Engineer: The target is a bacterial relaxase/mobilization nuclease domain-containing protein, possibly a single domain of it: MIVQFFNRGKGGGSGPIDYLLGKDRDREEARLLRGDPEETAALINSSDYAKKYTAGCLSFEESNNPAEQKHALMDSFEECIFAGLDKDQYNCLWVEHRDKGRLELNFVIPNIELLSGKRLQP

The starting binder is a nanobody: QWQLVESGGGLVQAGGSLRLSCTASGFPEEPYSMGWYRQTAGNEREWVAFIRRYRLTIYADSVKGRFTISRDNAKNTVYLQMNSLKPEDTAVYYCATSEYSRYDYEKYWGQGTPVTVSS

The predicted pose of the binder on its target:
């Protein structure tokens, strides 16, 4: 498993979501695993900061894992990156891609701490 | 079994107001996020507003300044106060959970409550 953070995050909320799911939510080999794309986009757009979101992926050399293993991996990642935060203090959208036979778990995180409204930098 | 029950829809003249309610029951934990969506005939559901457990509210641009979402956690109830209603606000309004719990990310929907705004 390889963790990658992308060098972007200054655009509006529709950009990363349209990339992950397709503009009409019709991207082949893409599956929404967690979250609400509209909620994530709205949270990104609410930010006054230059970097509005953090995006990246967990990459695997294997074919699709059982849904239980994927959710356990996402839980462990969130516990690590959001250490000290309660679940309702952050938002994290998860989209699965299967590109060229590889599994990718893609994440998009609005850079806002939801209790205070202040910047979150994962 | 979980249930989301909307109420408060009806017929109102343009410029009028309505207050929608959504009560959640049967959920083992309070939802982290609840919101409102709306749907017009022949179109997909459109997001309207959501509220996090601890006061963060976000609105669609089309309703900012006219609609206010609020939450009574003791009653597991979310309200949508809709002021200065326009004919384009005519839709079936759905309550939904957008993040249910720490360990359950399923989205749950109510049955909908119809709102008609006459000109």
């Amino acid at each position: 498993m390889i963790v990658q953070f992308f060098n972007r995050g200054k655009g509006g909320g529709s950009g990363p979501i349209d990339y992950l799911l397709g503009k009409d939510r019709d991207r082949e080999e893409a599956r929404l695993l967690r979250g609400d794309p509209e909620e994530t986009a709205a949270l990104i757009n609410s930010s006054d900061y230059a970097k509005k979101y953090t995006a990246g992926c967990l990459s695997f050399e294997e074919s699709n894992n059982p849904a239980e293993q994927k959710h356990a991996l996402m839980d462990s990642f969130e516990e690590c990156i959001f250490a000290g935060l309660d679940k309702d203090q952050y938002n994290c959208l998860w989209v699965e891609h299967r590109d060229k036979g590889r599994l990718e778990l893609n994440f998009v995180i609005p850079n806002i701490e939801l209790l205070s409204g202040k910047r979150l930098q994962p | 079994q979980w249930q989301l029950v909307e109420s408060g829809g009806g017929l109102v003249q343009a410029g009028g107001s309505l207050r929608l309610s959504c009560t959640a029951s049967g959920f083992p934990e309070e939802p982290y996020s609840m919101g409102w969506y709306r749907q017009t005939a022949g179109n997909e559901r459109e997001w309207v507003a959501f509220i996090r457990r601890y006061r963060l509210t976000i609105y669609a641009d089309s309703v900012k300044g006219r609609f206010t979402i609020s939450r009574d956690n003791a009653k597991n109830t979310v309200y949508l106060q809709m002021n200065s209603l326009k004919p384009e606000d005519t839709a079936v309004y759905y309550c939904a959970t957008s993040e249910y719990s720490r360990y359950d990310y399923e989205k749950y929907w109510g049955q909908g409550t119809p709102v008609t705004v006459s000109s």

Where do they meet?

Analyst: The site centers on target Glu39, beside a hydrophobic patch of Ala42, Leu43, Ile112 and Leu114. It extends to the target's Leu32 to Asp36 stretch and its Lys87 to Asn91 segment. Numbering is sequential along each chain, without an antibody scheme. Structures and binding effects alike are computed by a model, not measured.

Engineer: Each variant is compared with the parent, the best design so far. What do F50H in CDR2 and S98M in CDR3 do?

Analyst: The predicted effect is negative. His50 gains a hydrogen bond to target Glu39 but loses the phenylalanine's contact with Leu43. Met98 lies against target Asp36, and the bonds from binder Ser98 and Ser33 to Glu39 disappear. Two small hydroxyls may serve that carboxylate better than one histidine.

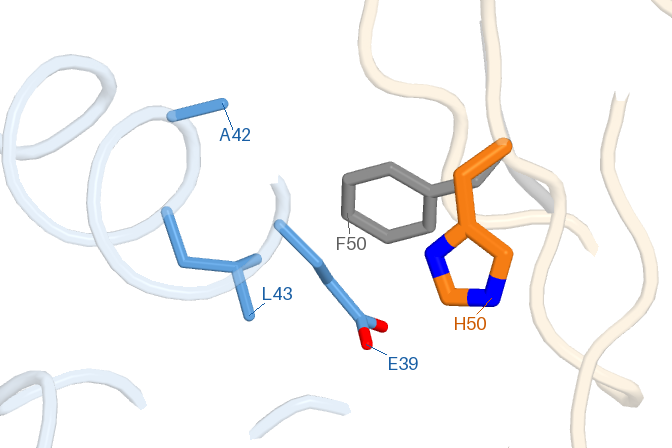
F50H near target Glu39, Ala42 and Leu43, with the old side chain gray, the new one orange and target residues blue. Dashes in these pictures mark polar contacts in a single prediction; a bond that most other predictions lack is treated as absent in the text.

Engineer: What about R52Q and R53H in CDR2?

Analyst: That variant ranks far lower. The parent's Arg52 and Arg53 form salt bridges with target Glu39 and Asp88, respectively. Removing both charges from an acidic site is a plausible cause, but the variant cannot be placed reliably, so its contacts are unknown.

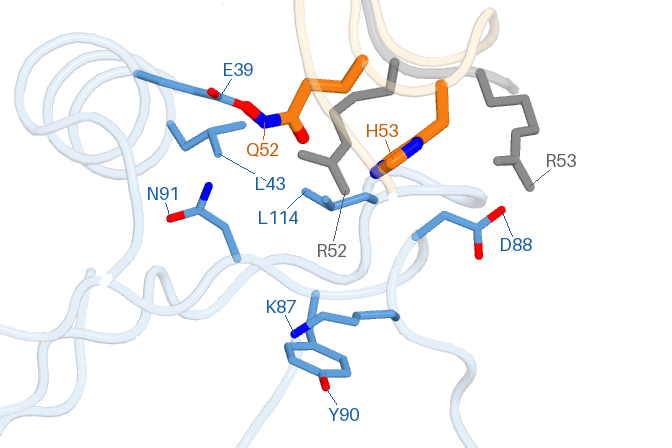
R52Q and R53H, with target Glu39, Asp88 and Leu114.

Engineer: And R52Y with L56F, in the same loop?

Analyst: Together they are predicted to be harmless, without improving on the parent. Tyr52 replaces the salt bridge to target Glu39 with a hydrogen bond and rests against Leu43 and Leu114. Phe56 extends beyond target Leu114 to Ile112 and Gly117. Added packing may offset the lost charge.

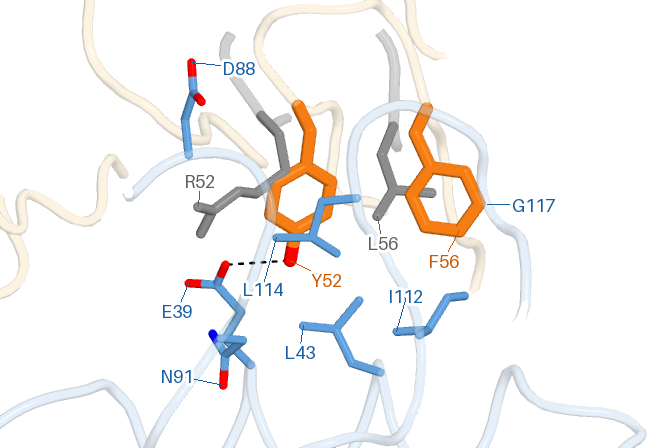
R52Y and L56F beside target Glu39, Leu43, Ile112 and Leu114.

Engineer: Suppose the arginines change through R52T and R53M.

Analyst: The variant is predicted to bind worse. Thr52 has no stable partner, and Met53 only grazes target Asp88. Both salt bridges go, apparently with too little packing in return.

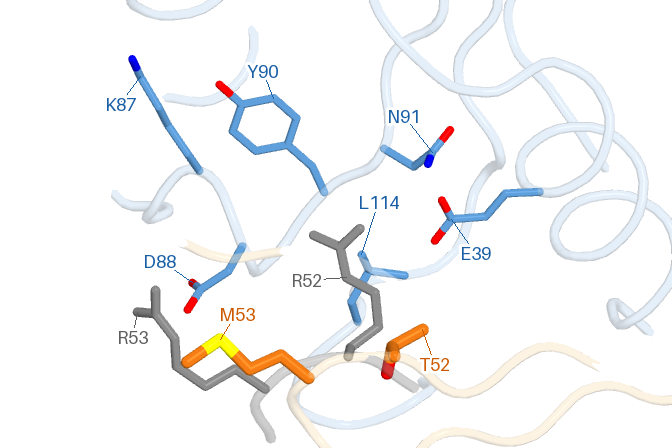
R52T and R53M near target Glu39, Asp88 and Leu114.

Engineer: How does L56F fare with Y105H in CDR3?

Analyst: This pair ranks higher and becomes the parent. Where leucine touches only target Leu114, the larger Phe56 also covers Leu43, Ile112 and Gly117. His105 trades tyrosine's contacts with target Arg34 and Lys87 for packing and a backbone hydrogen bond at Leu32. Either substitution could supply the gain.

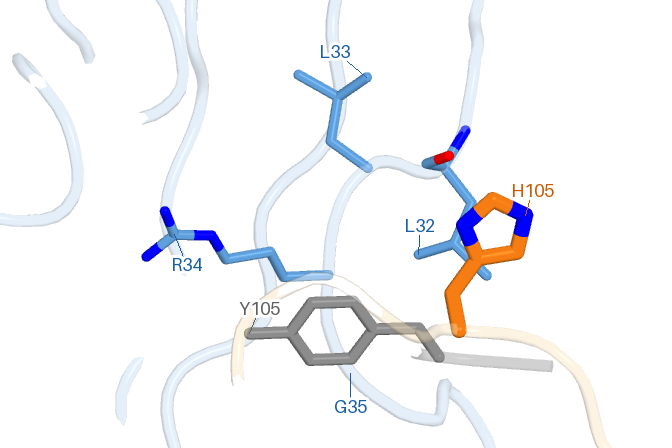
Y105H by target Leu32 through Gly35, with the old binder overlaid on the new pose.

Engineer: What follows from Y32P in CDR1 and Y54F in CDR2?

Analyst: The predicted effect is neutral, so the parent stays. Pro32 loses most of tyrosine's packing against target Lys87 and Asp88. Phe54 keeps its ring contacts but cannot hydrogen bond to target Asp86. Neither tyrosine seems essential in this parent.

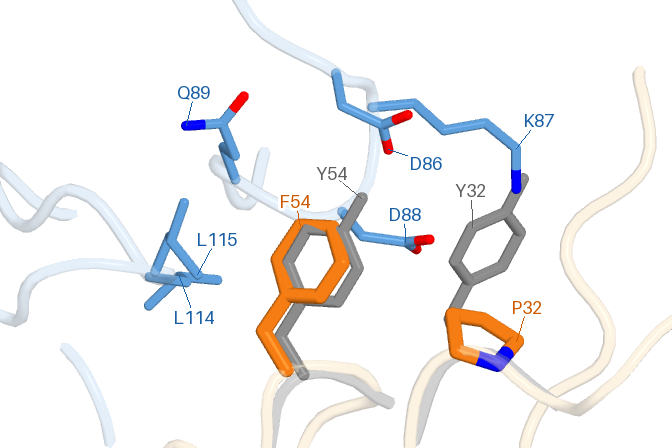
Y54F and Y32P alongside target Asp86, Lys87, Asp88 and Leu115.

Engineer: And S33T in CDR1 with Y54G?

Analyst: It ranks about level and is not carried forward. Thr33 preserves the hydroxyl's bond to target Glu39. Gly54 gives up the ring's packing, but its backbone bonds to target Asp88, whose salt bridge switches from binder Arg53 to Arg52. The loop appears able to compensate.

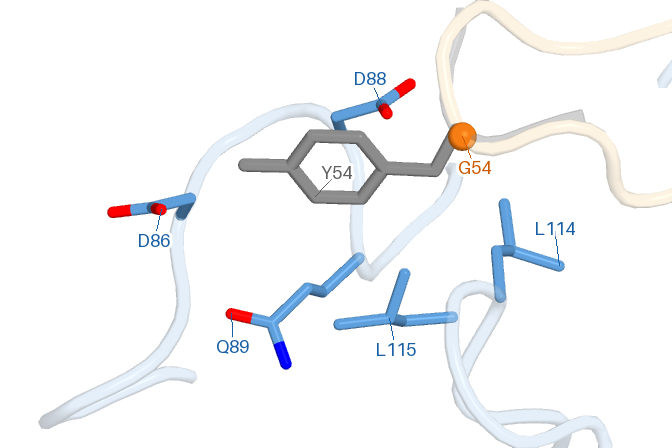
Y54G with target Asp86, Asp88, Gln89 and Leu115.

Engineer: What happens with R52L and F56M?

Analyst: The calculation strongly disfavors them. Leu52 still touches target Leu114 but loses arginine's salt bridge to Glu39 and its bond to the Tyr90 backbone. Met56 keeps target Ile112 and Leu114 while missing Leu43 and Gly117. Hydrophobic character alone seems insufficient for this pair.

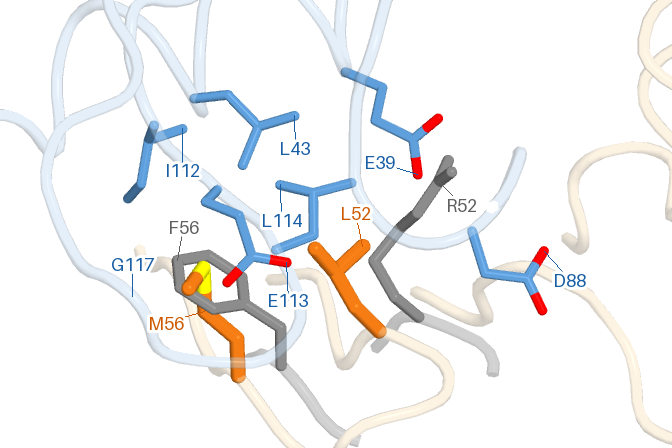
F56M and R52L near target Glu39, Leu43, Ile112 and Leu114.

Engineer: How about I58Y in CDR2 and Y103H in CDR3?

Analyst: They are predicted to be harmful. Tyr58 retains target Ala42 but exchanges Leu43 for Ser46. His103 merely brushes target His71, whereas tyrosine packs against Arg34 and His71 and bonds to Asp75. Losses at either position could matter.

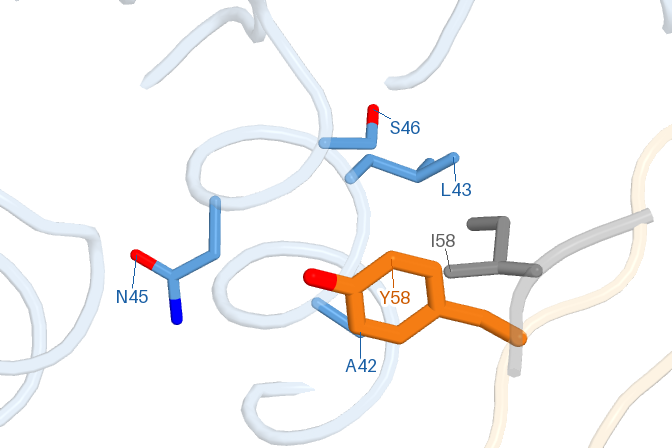
I58Y beside target Ala42, Leu43 and Ser46.

Engineer: Take S33R together with E99L and K107H in CDR3.

Analyst: That combination ranks lower. Arg33 gains a salt bridge to target Glu39, and Leu99 removes a negative charge near it, both attractive on paper. However, binder Glu99's hydrogen bond to target Asn91 goes, and His107 offers target Asp36 a hydrogen bond in place of a salt bridge. Those costs may outweigh the gains.

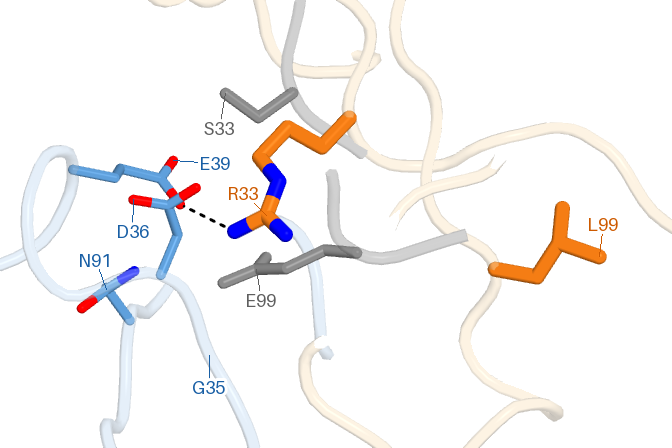
S33R and E99L with target Asp36, Glu39 and Asn91.

Engineer: What do S33G, F56D and Y103F give?

Analyst: A large negative predicted effect. No dependable pose emerges, so only chemistry suggests why. The substitutions remove the hydroxyls that bond to target Glu39 and Asp75, and put a charge where binder Phe56 meets the hydrophobic patch.

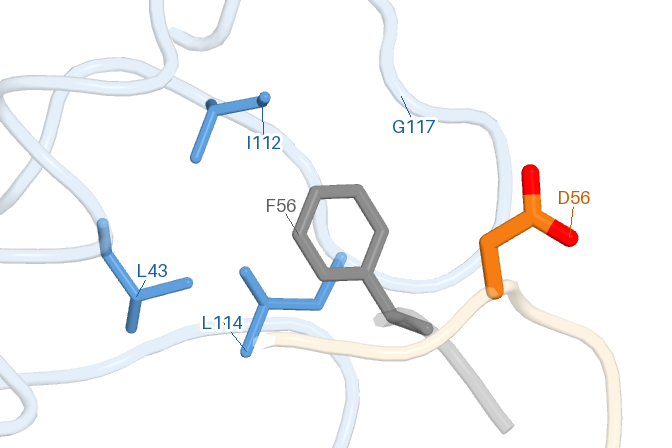
F56D and target Leu43, Ile112, Leu114 and Gly117.

Engineer: And Y32F with S33E, both in CDR1?

Analyst: This variant is predicted to bind far worse. Phe32 keeps target Asp88 but loses Lys87. Glu33 replaces a hydrogen bond donor with a carboxylate close to target Glu39, making repulsion a likely contributor.

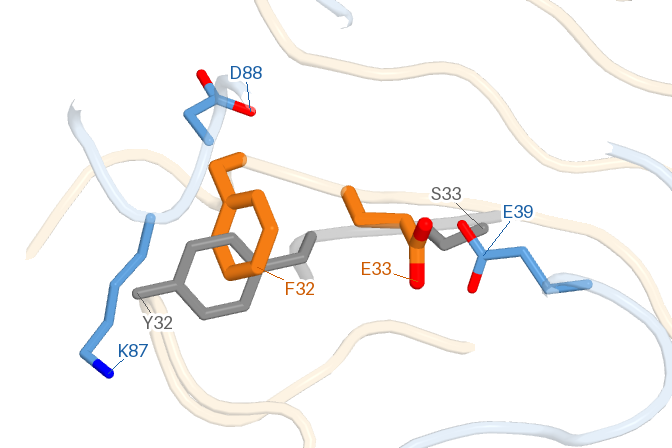
Y32F and S33E near target Glu39, Lys87 and Asp88.

Engineer: What about two leucines, Y54L and H105L?

Analyst: The calculation favors them, and both enter the parent. Leu54 loses the bond to target Asp86 but stays against Asp88, Gln89 and Leu115. Leu105 gives up the backbone bond to target Leu32 and lies along Leu32, Leu33 and Arg34. Broader packing on that strand may help, though the two effects cannot be separated.

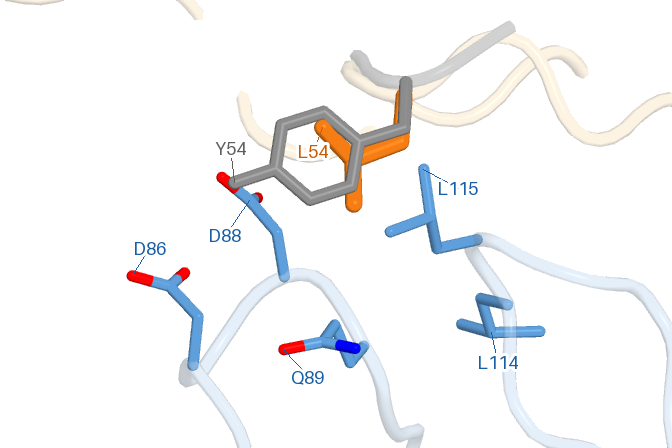
Y54L beside target Asp86, Asp88, Gln89 and Leu115.

Engineer: How does a variant with Y32R, R53Y and S98Y compare?

Analyst: It ranks much lower. Arg32 takes over the salt bridge to target Asp88, which Tyr53 now only touches. Tyr98 rests on target Asp36 and loses serine's bond to Glu39. As with S98M, a bulky replacement may be costly, but neither case isolates it.

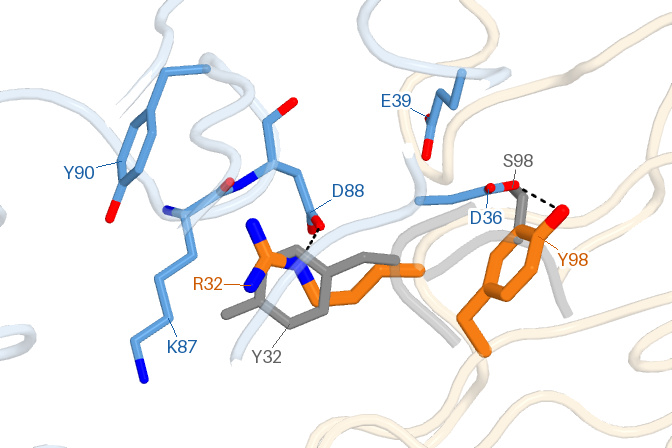
S98Y and Y32R near target Asp36, Glu39 and Asp88, with the old binder overlaid on the new pose.

Engineer: And E30D in CDR1, R52F in CDR2 and E106T in CDR3?

Analyst: The predicted effect is positive, and all three are carried forward. Phe52 gives up the salt bridge and packs against target Glu39, Leu43 and Leu114, while binder Tyr32 gains hydrogen bonds to target Asn91 and the Tyr90 backbone. Binder positions 30 and 106 have no persistent contacts before or after. The ring's fit is a plausible explanation, but indirect effects of the other two remain possible.

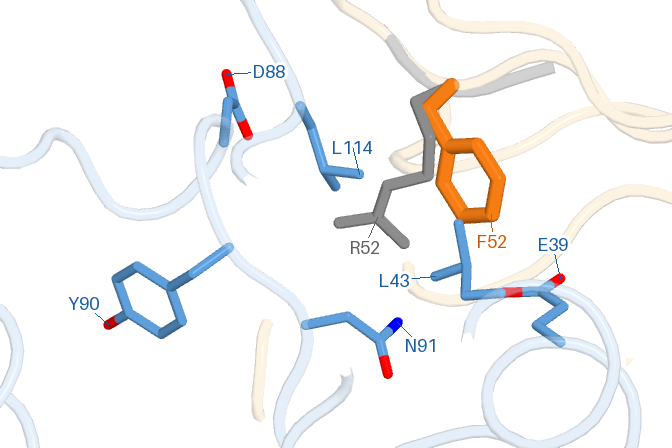
R52F among target Glu39, Leu43, Tyr90, Asn91 and Leu114.

Engineer: What does Y32M with S33E do in this parent?

Analyst: It is predicted to be very harmful. Met32 touches target Lys87 and Asp88 but loses both of tyrosine's hydrogen bonds. Glu33 again sits near target Glu39, and a large drop in two different parents strengthens the case for repulsion.

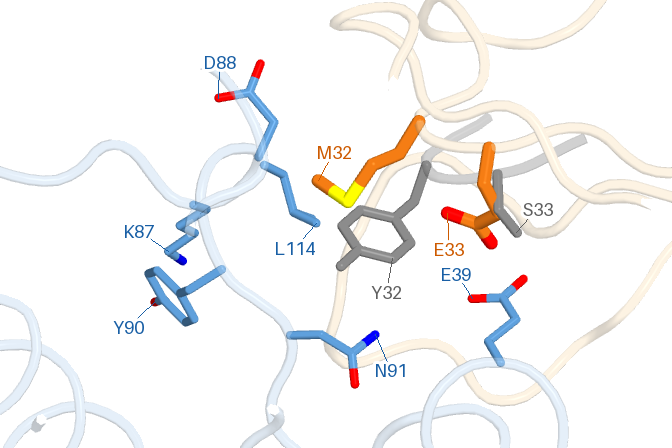
Y32M and S33E with target Glu39, Asp88, Tyr90 and Asn91.

Engineer: How about F50H with R102Y in CDR3?

Analyst: The pair is disfavored by the calculation. His50 keeps target Glu39 but loses Ala42. Tyr102 only skims target Lys87, giving up arginine's salt bridge to Asp75 and its contact with Arg34. Removing a like charge near target Arg34 apparently does not repay those losses.

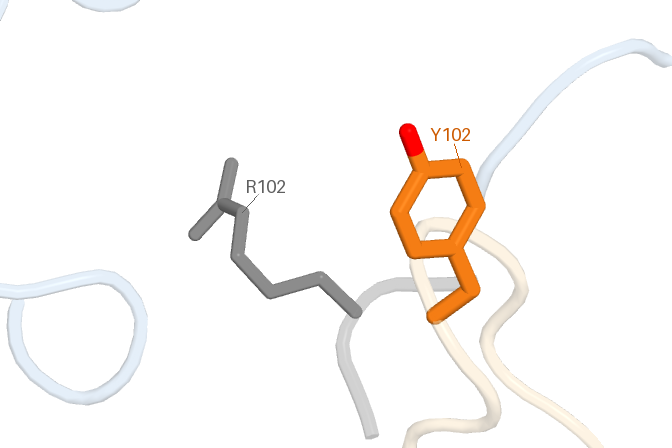
R102Y, with the old binder overlaid on the new pose and no target residue near enough to draw.

Engineer: And F52Y with F56L?

Analyst: That variant is predicted to bind worse. Tyr52 keeps the ring's contacts and adds a hydrogen bond to target Glu39, but Leu56 no longer reaches target Leu43 or Gly117. Binder Arg102 also loses its salt bridge to target Asp75. Thinner coverage of the hydrophobic patch may contribute.

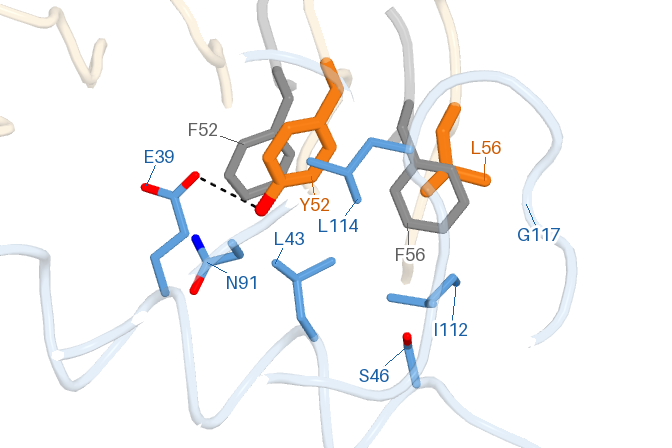
F56L and F52Y beside target Glu39, Leu43, Ile112, Leu114 and Gly117.

Engineer: Which design ranks highest overall?

Analyst: The one carrying E30D, R52F, Y54L, L56F, Y105L and E106T relative to the start. It is predicted to bind far better than the starting nanobody, with a confidently modelled interface.

Its sequence is: QWQLVESGGGLVQAGGSLRLSCTASGFPEDPYSMGWYRQTAGNEREWVAFIFRLRFTIYADSVKGRFTISRDNAKNTVYLQMNSLKPEDTAVYYCATSEYSRYDLTKYWGQGTPVTVSS

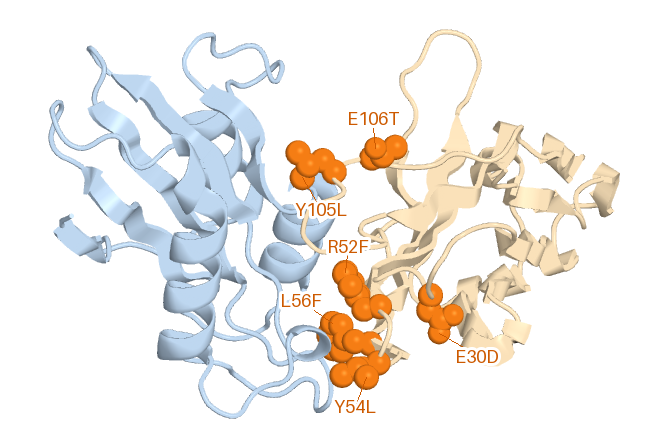
The whole final complex, with the target pale blue, the binder pale orange and side chains that differ from the start as orange spheres.

Engineer: So what does this target want from a binder?

Analyst: The predictions favor a hydrophobic CDR2 face, with binder Phe50, Phe52, Phe56 and Ile58 covering target Ala42, Leu43, Ile112 and Leu114. Binder position 52 appears to suit arginine or an aromatic ring, and position 56 phenylalanine. Binder Leu105 adds packing along the target's Leu32 strand, while position 54 tolerates several side chains.

Around that face, they favor polar partners for the target's acids. Small hydroxyls at binder positions 33 and 98 bond to target Glu39, and binder Arg53, Arg102 and Lys107 pair with target Asp88, Asp75 and Asp36, respectively. In the final design, binder Tyr32 also bonds to target Tyr90 and Asn91.

The clearest thing to avoid is an acid at binder position 33. The calculation also disfavors variants with histidine at 50, bulky residues at 98, a smaller or charged replacement for Phe56, or both CDR2 arginines removed. Because every variant combines substitutions, these preferences for individual positions remain inferences.